A protein surface that mixes charged side chains with exposed hydrophobic ones poses a double problem: a binder must cover the greasy groups while compensating the polar ones for the water they lose. The target here, a DUF4286 family protein from unclassified Betaproteobacteria, presents such a surface across a helix, a loop and a strand. The binder is an antibody Fv. All structures are computed models, and every binding outcome is a prediction drawn from them, not a measurement.

Target sequence: MKTRTLLLLRFNIVAEKEDELNKWYDEVHLPSVVACPGFLSGRRFRANTLPTKAKGINVGKVAKYMTLYELESPAAYETKEFQQARGFREFVPFLSDVTLEMYEEIKCIEKEE

Starting Fv: VH: EVKLVESEGGLVQPGSSMKFSCTASGFTNQLARSAWVRQVPGKGLEWVANILFLGTSIDYLDSLKSRFIISRDNAKNILYLQMSSLKSEDTATYYCAREYLGTRLFYWGQGTTLTVSS VL: DIVMTQSQKFMSTSVGDRVSVTCKASQNIGDFLAWYQQKPGQSPKALIYSAAFRASGVPDRFTGSGSGTDFTLTINNVQSEDLAYFCQQTGSGLYTFGGGTKLEIK

The predicted pose of the binder on its target:
Amino acid sequence: MKTRTLLLLRFNIVAEKEDELNKWYDEVHLPSVVACPGFLSGRRFRANTLPTKAKGINVGKVAKYMTLYELESPAAYETKEFQQARGFREFVPFLSDVTLEMYEEIKCIEKEE
Amino acid sequence: EVKLVESEGGLVQPGSSMKFSCTASGFTNQLARSAWVRQVPGKGLEWVANILFLGTSIDYLDSLKSRFIISRDNAKNILYLQMSSLKSEDTATYYCAREYLGTRLFYWGQGTTLTVSS
Amino acid sequence: DIVMTQSQKFMSTSVGDRVSVTCKASQNIGDFLAWYQQKPGQSPKALIYSAAFRASGVPDRFTGSGSGTDFTLTINNVQSEDLAYFCQQTGSGLYTFGGGTKLEIK
């Protein structure tokens, strides 16, 4: 039984480069990364929640963009193909709050019917 | 803020062994490629070895492969270089290096000097 | 192994000049090339990645160009602290360095 490995990327981008980054990421970068051995899928997300201060709870800074890659295993990160495909090219100076994390699935329950 | 600090260097005799460590602080991402690079004073840079996140993807300079071992402890954020059968030509400043996310450029430590002399 | 050649080990120049430092790869490396500056007594500092993109905080008097096997770092308005420049291939295998080019400032 295969367990899922997730590679989670989050970042913010300055407004002046946002449209250019999104076009490059959607049309060039995401397809290139998903084509690498051991990558099963890639999905990009934009935050749809506004930071709010509710009842004394501080909401931390939310990165506006997230990419979720599904991997066959952590080894997919280290292939020659992925190591050549990764990176943000000219956009790097315009990024902030960048995080990259890897998770292994510990439990999965799927709804039947 | 990212910071890389190499362990103290030293003077050793030919044939000796030595281990360098490099402590990383200020990192929130441990997936970066890490490396050791050396430089003889007044000379060029030489890529000694690199190691990827899982610790299983390793490249060595061919001439050093039998004598040098790179490793990493991801829980402690420490990079190691174990050097054995040291020779006078191994005398150099050794730099710990860690890749910037997304650029293939490296942060560099301040370096630590190994002198191999009888 | 990919051999990186900087054919000019030394280049004489003056403050305010424009100089071009060249680097040649032994095989096609696409745009996987980095440039570093090194000042006396300091560790190398990153300038250019992917042949043409400036690292954060690098002034625009530094520009990189080229692809494939032939690469150039152009330095406008040379300053007295400009000293040594190294290229590095970052495409595959060992990320090897060129031998370096030192500027001799008159």
């Amino acid at each position: 039984m295969k367990t899922r490995t997730l590679l989670l990327l989050r970042f913010n981008i300055v407004a002046e480069k946002e449209d250019e980054l999104n076009k490059w990421y959607d049309e060039v970068h995401l397809p290139s990364v998903v084509a690498c051995p051991g990558f099963l899928s890639g999905r990009r997300f934009r935050a749809n929640t506004l930071p709010t201060k509710a009842k004394g709870i501080n909401v931390g800074k939310v990165a506006k963009y997230m990419t979720l890659y599904e991997l066959e295993s952590p080894a997919a990160y280290e292939t020659k193909e992925f190591q050549q495909a990764r990176g943000f090219r000219e956009f790097v100076p315009f990024l902030s709050d960048v995080t990259l994390e890897m998770y292994e699935e510990i439990k999965c329950i799927e709804k039947e019917e | 803020e990212v910071k890389l600090v190499e362990s103290e260097g030293g003077l050793v005799q030919p044939g000796s062994s030595m281990k360098f460590s490099c402590t990383a602080s200020g990192f929130t991402n441990q997936l970066a490629r890490s490396a050791w690079v050396r430089q003889v004073p007044g000379k060029g840079l030489e890529w000694v070895a690199n190691i990827l996140f899982l610790g299983t993807s390793i490249d060595y300079l061919d001439s050093l492969k039998s004598r040098f071992i790179i490793s990493r402890d991801n829980a402690k954020n420490i990079l190691y270089l174990q050097m054995s059968s040291l020779k006078s030509e191994d005398t150099a400043t050794y730099y710990c290096a860690r890749e910037y996310l997304g650029t293939r450029l490296f942060y560099w430590g301040q370096g630590t000097t190994l002198t191999v002399s009888s | 192994d990919i051999v990186m050649t900087q054919s000019q080990k030394f280049m004489s120049t003056s403050v305010g000049d424009r100089v071009s430092v060249t680097c040649k790869a032994s095989q096609n490396i696409g745009d996987f090339l980095a440039w570093y500056q090194q000042k006396p007594g300091q560790s190398p500092k990153a300038l250019i990645y992917s042949a043409a993109f400036r690292a954060s905080g690098v002034p625009d008097r530094f520009t990189g160009s080229g692809s494939g096997t032939d690469f150039t770092l152009t330095i406008n308005n040379v300053q007295s602290e400009d000293l040594a420049y190294f290229c590095q291939q970052t495409g595959s295998g060992l990320y090897t360095f060129g031998g370096g080019t030192k500027l001799e400032i008159k």

The prefixes H: and L: mark the binder's heavy and light chains, and unprefixed residues belong to the target. Numbering runs sequentially along each chain rather than following an antibody scheme. Each mutant is compared with the baseline, the best design so far.

The first mutant combines H:F53Y with H:E99L. In the starting design, the backbone of H:Phe53 in CDR-H2 hydrogen-bonds to Glu78, and H:Glu99 in CDR-H3 forms a salt bridge with Arg86. Predicted affinity falls sharply, and the baseline stands. The mutant cannot be placed reliably on the target, so its contacts are unknown. Leucine cannot pair with arginine's charge, which is a plausible cause, although the tyrosine may contribute.

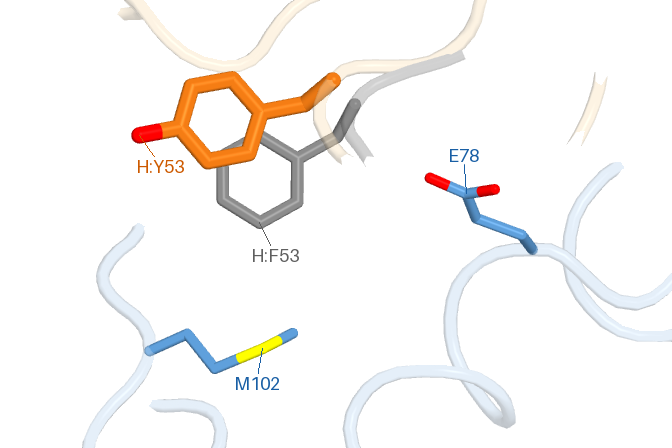
H:F53Y is laid onto the earlier design's pose near Glu78 and Met102, with the old side chain gray, the new one orange and target residues blue. Throughout, dashed lines are the polar contacts of just the one model drawn; only those that persist from model to model count as bonds in the text.

H:S57K replaces a CDR-H2 serine that hydrogen-bonds to Glu78, while L:G91R replaces a CDR-L3 glycine that grazes Gln84. Computed binding is essentially unchanged, and neither is kept. The lysine bonds to the backbone of Glu78, the arginine only brushes Gln84, and H:Arg104 gains a bond to the Arg86 backbone. Neither new charge forms a salt bridge, which may explain the lack of benefit.

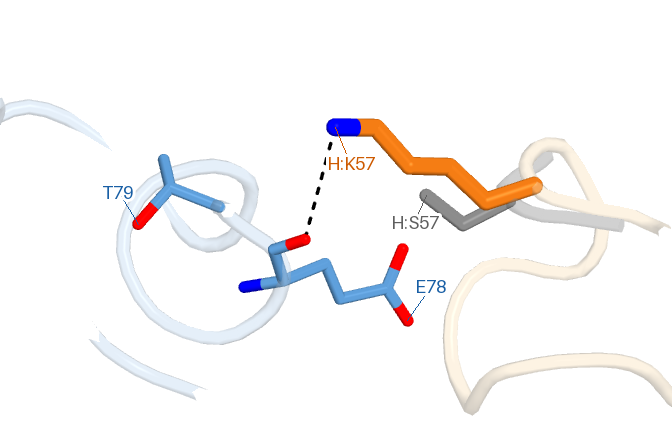
H:S57K is shown with Glu78 and Thr79.

H:E99D shortens the acid paired with Arg86, and L:F32N removes a CDR-L1 ring that rests against Gln84. The predicted effect is neutral, leaving the baseline in place. Both new residues make only glancing contact with those partners. Meanwhile, H:Arg33 no longer sits close to the like-charged Arg86, and the H:Leu31 backbone bonds to Tyr77, so gains may offset losses.

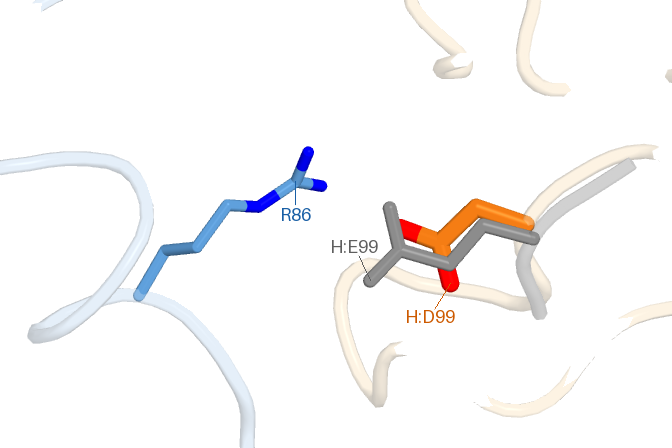
H:E99D is shown with Arg86.

H:F53H and L:F53Y alter position 53 in both chains. The heavy-chain phenylalanine holds Glu78 through its backbone, while the light-chain one, in CDR-L2, lies against Arg89 and Glu90. The pair is predicted to weaken binding and is discarded. Histidine and tyrosine preserve those interactions, so the contacts do not explain the loss. Both rings are more polar than phenylalanine and may cost more to strip of water.

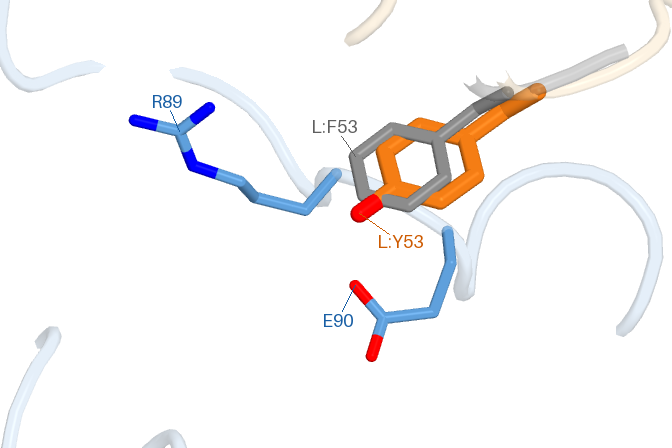
L:F53Y is shown with Arg89 and Glu90.

H:R33S removes a CDR-H1 arginine that hydrogen-bonds to Gln83 but lies near the positive Arg86. With it comes H:G102S, at a CDR-H3 glycine bonded backbone to backbone with Phe88. Predicted affinity holds level, and the baseline is retained. H:Ser33 skims Arg86, while H:Ser102 trades the Phe88 bond for packing and a hydrogen bond with Arg86. Relief of repulsion and the new contacts probably just balance the bonds given up.

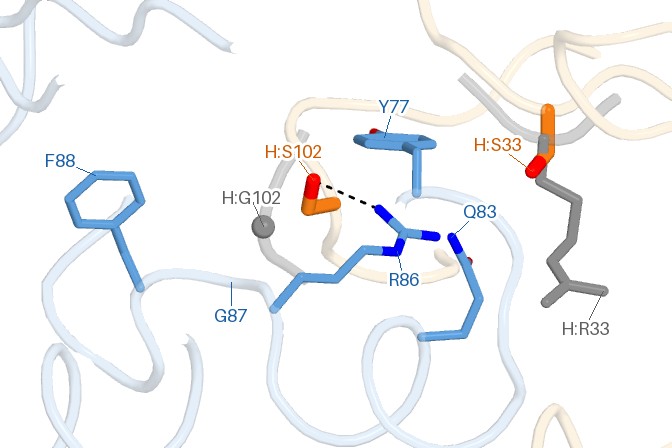
H:G102S and H:R33S are shown with Tyr77, Gln83, Arg86, Gly87 and Phe88.

H:T103P changes a CDR-H3 threonine that touches Val92, and L:G91F puts a ring on the glycine at the edge of Gln84. Computed binding goes up, and both mutations enter the baseline. The proline settles against Arg86 and Gly87, and the L:Phe91 backbone hydrogen-bonds to Gln84. H:Arg33 is no longer close to Arg86, though H:Leu101 loses contact with Val98. Both substitutions restrict backbone freedom and may help hold the loops in a binding shape, but their contributions cannot be separated.

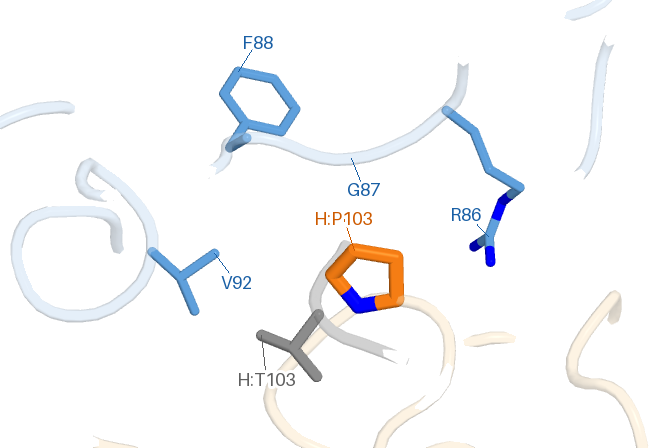
H:T103P is shown with Arg86, Gly87, Phe88 and Val92.

On this baseline, H:E99D returns alongside H:R104F. The glutamate pairs with Arg86, and the CDR-H3 arginine bonds to the backbones of Gln83 and Arg86. This mutant is predicted to strengthen binding and becomes the baseline. H:Asp99 keeps the salt bridge, whereas H:Phe104 has no lasting contact with the target. Nearby, H:Tyr100 meets Val92, and H:Leu101 regains Val98 and forms a main-chain hydrogen bond with Phe88. Since H:E99D brought no gain in its earlier pairing, the benefit may come from the phenylalanine or from how the altered loop sits as a whole.

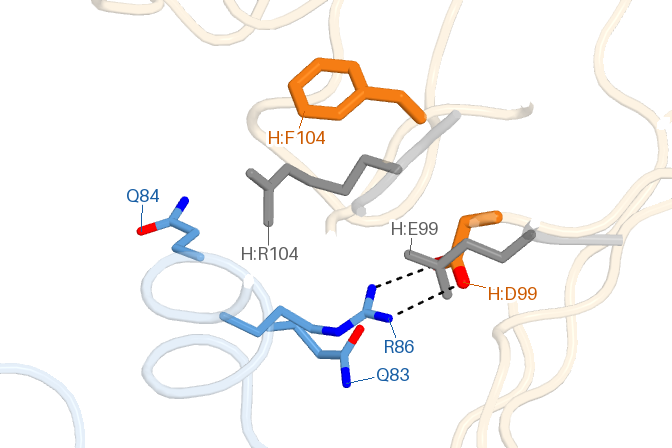
H:R104F and H:E99D are shown with Gln83, Gln84 and Arg86.

H:L52I reshapes a CDR-H2 leucine lying against Glu78 and Gln83, and L:D31E lengthens a CDR-L1 aspartate that now pairs with Arg89. Computed binding stays about the same, so neither is adopted. The isoleucine adds contact with Tyr77, and the hydrogen bonds around Glu78 rearrange, but L:Glu31 loses the salt bridge. Either the changes cancel or that bridge contributes little.

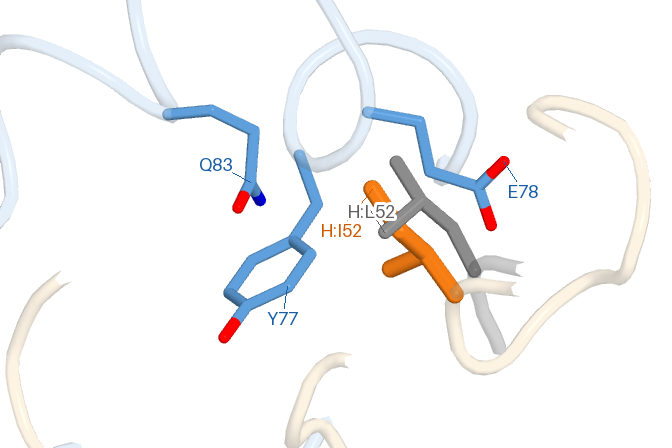
H:L52I is shown with Tyr77, Glu78 and Gln83.

L:Y49F and L:F53W modify neighboring rings. The framework residue L:Tyr49 contacts Arg89 and Val92 and hydrogen-bonds to the Arg89 backbone, while L:Phe53 covers Arg89 and Glu90. The predicted effect is negative, and the baseline stands. L:Phe49 keeps its packing but lacks the hydroxyl needed for the bond, and L:Trp53 touches only Glu90. Both changes loosen the hold on Arg89, a likely source of the loss.

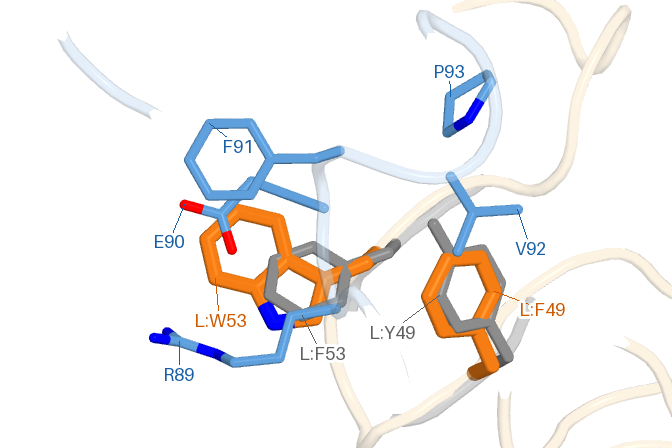
L:Y49F and L:F53W are shown with the target segment from Arg89 to Pro93.

H:L101I alters the CDR-H3 leucine that nestles among Phe88, Val92 and Val98 and bonds to the Phe88 backbone. Its companion, L:S50G, removes a CDR-L2 side chain with no regular target partner. Predicted affinity hardly moves, and the mutant is set aside. Isoleucine keeps the hydrophobic contacts but not the backbone bond, and the neighboring H:Tyr100 and H:Gly102 lose their links to Val92 and Arg86, respectively. Covering this patch may matter more than the exact hydrogen bonding.

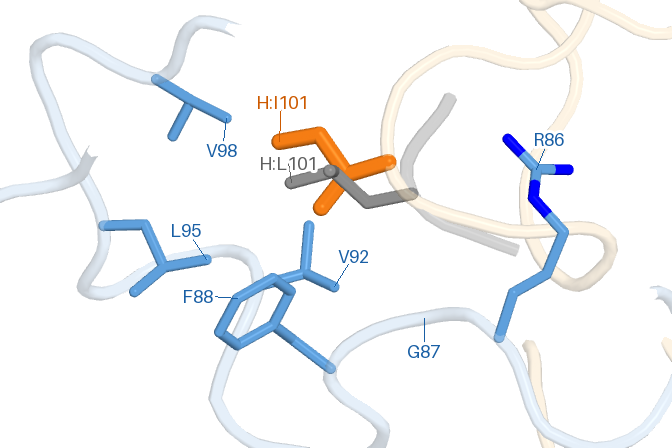
H:L101I is shown with target residues including Phe88, Val92, Leu95 and Val98.

L:D31W and L:F53W put tryptophans in place of the aspartate paired with Arg89 and the phenylalanine spanning Arg89 and Glu90. Computed binding goes down, and neither is kept. L:Trp31 finds no stable partner, while L:Trp53 retains the old ring's contacts. The missing salt bridge may matter, but the L:D31E mutant lost it without a net penalty, so tryptophan's bulk at either position is also suspect.

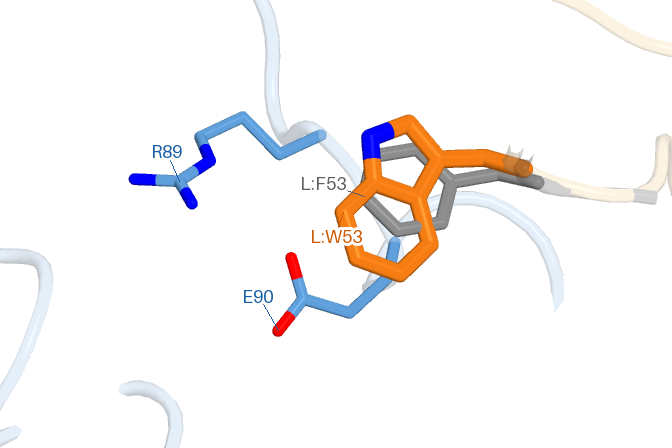
L:F53W is shown with Arg89 and Glu90.

H:N29F enlarges a CDR-H1 asparagine that leans on Leu100, and L:F32N again removes the ring beside Gln84. Together they are predicted to diminish binding, so the baseline remains. H:Phe29 still touches Leu100 but gains no new partner, L:Asn32 disengages, and H:Ser57 loses its bond to Glu78. L:F32N was tolerated in an earlier background, so the cause may be the larger residue at H:29, or a Gln84 contact whose loss now goes uncompensated.

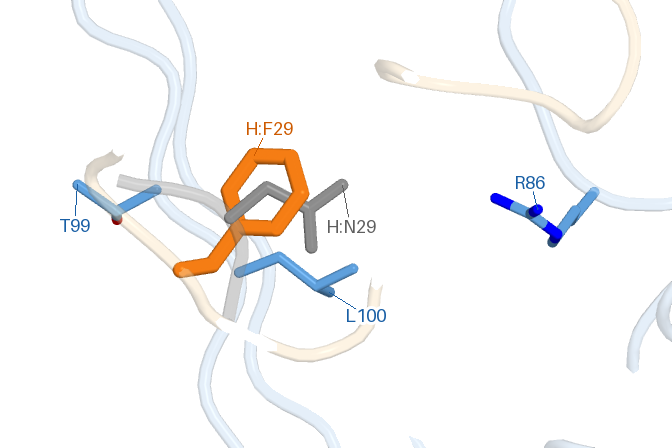
H:N29F is shown with Arg86, Thr99 and Leu100.

L:S50D and L:F53R introduce charges into CDR-L2, replacing the unengaged serine and the ring over Arg89 and Glu90. Predicted affinity falls, and both are dropped. Salt bridges do form, from L:Asp50 to Arg89 and from L:Arg53 to Glu90. However, L:Arg53 also lies near Arg89, and H:Arg33 is again close to Arg86. Repulsion and the cost of dehydrating charges probably outweigh the new pairs.

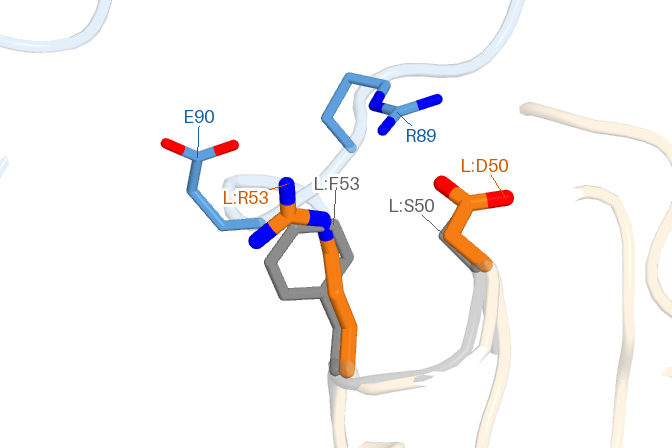
L:F53R and L:S50D are shown with Arg89 and Glu90.

H:L52G and H:F53I change adjacent CDR-H2 residues: the leucine against Glu78 and Gln83, and the phenylalanine whose backbone bonds to Glu78. The combination is predicted to boost binding and becomes the baseline. H:Gly52 scarcely reaches Glu78, while H:Ile53 keeps the backbone bond and contacts Tyr77. H:Arg33 now forms a salt bridge with Glu78 and rests on Gln83, although H:Leu31 leaves Tyr77 and H:Leu54 leaves Glu78. Removing the side chain at H:52 plausibly gives the arginine room to reach the acid, but neither mutation is tested alone.

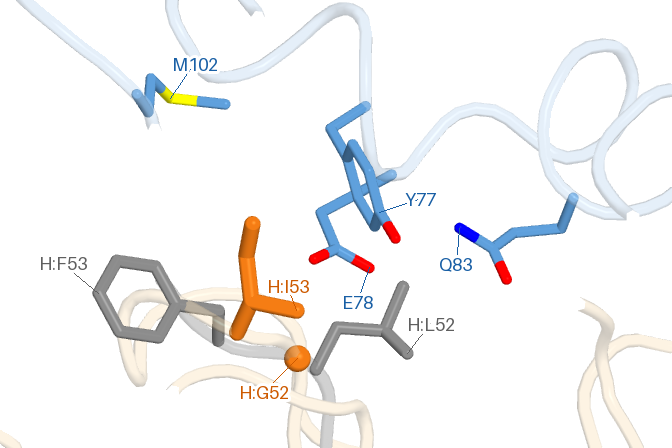
H:F53I and H:L52G are shown with Tyr77, Glu78, Gln83 and Met102.

H:L54F enlarges a CDR-H2 leucine touching Pro74, and H:G102K adds a long cationic side chain to the glycine whose backbone now bonds to Arg86. The predicted effect is strongly negative, and the baseline is unchanged. H:Phe54 reaches Met102 as well as Pro74, and H:Lys102 contacts Gly87 and bonds to the Arg86 backbone. H:Leu101 loses its Phe88 bond, but the H:L101I mutant tolerated that loss. Crowding at either site, or added positive charge near Arg86, is a more likely explanation.

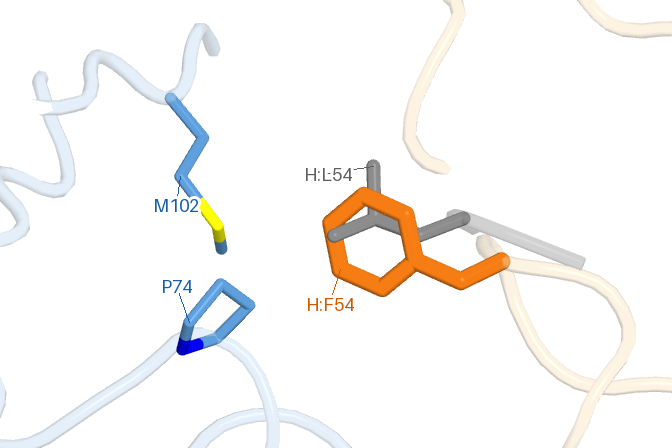
H:L54F is shown with Pro74 and Met102.

H:G102A adds just a methyl group to the same Arg86-bonded glycine, while L:S56F enlarges a CDR-L2 serine touching Pro93. Computed binding is much as before, and neither is carried forward. The alanine lightly brushes Arg86, Gly87 and Val92, the H:Tyr100 backbone takes up a bond to Arg86, and L:Phe56 stays on Pro93. As with serine earlier, the loop seems able to adjust to a small side chain at H:102.

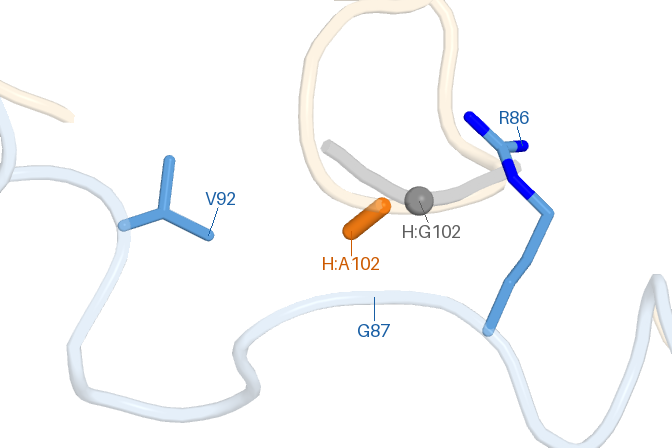
H:G102A is shown with Arg86, Gly87 and Val92.

The best design overall carries H:L52G, H:F53I, H:E99D, H:T103P, H:R104F and L:G91F. Its interface is modeled with confidence, and its predicted binding is far stronger than that of the starting Fv.

Final Fv: VH: EVKLVESEGGLVQPGSSMKFSCTASGFTNQLARSAWVRQVPGKGLEWVANIGILGTSIDYLDSLKSRFIISRDNAKNILYLQMSSLKSEDTATYYCARDYLGPFLFYWGQGTTLTVSS VL: DIVMTQSQKFMSTSVGDRVSVTCKASQNIGDFLAWYQQKPGQSPKALIYSAAFRASGVPDRFTGSGSGTDFTLTINNVQSEDLAYFCQQTFSGLYTFGGGTKLEIK

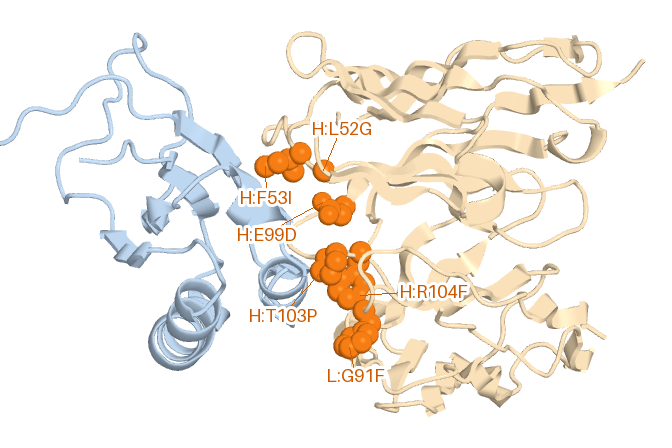
The whole final complex is shown with the target pale blue, the binder pale orange and the side chains that differ from the start as orange spheres.

Against this target, the predictions favor well-placed charges around a hydrophobic center. CDR-H3 supplies that center, with leucine or isoleucine at H:101 covering Phe88, Val92 and Val98, supported by H:Tyr100. Around it, the favored arrangement has an acid at H:99 facing Arg86, a small residue at H:102, and proline and phenylalanine at H:103 and H:104, which probably act through loop shape. On the helical side, glycine at H:52 together with isoleucine at H:53 provides contact with Tyr77 and appears to let H:Arg33 pair with Glu78.

From the light chain, the models favor aromatic cover: L:Phe32 and L:Phe91 at Gln84, L:Tyr49 with its hydroxyl on the Arg89 backbone, and L:Phe53 across Arg89 and Glu90, with L:Asp31 supplying a countercharge. They argue against replacing L:Phe53, since every mutant that does so loses predicted affinity. Also disfavored are mutants that remove the acid at H:99, put large rings at H:29 or L:31, or combine lysine at H:102 with phenylalanine at H:54. Because the mutations come in pairs, these preferences are firmer for the combinations than for any single residue.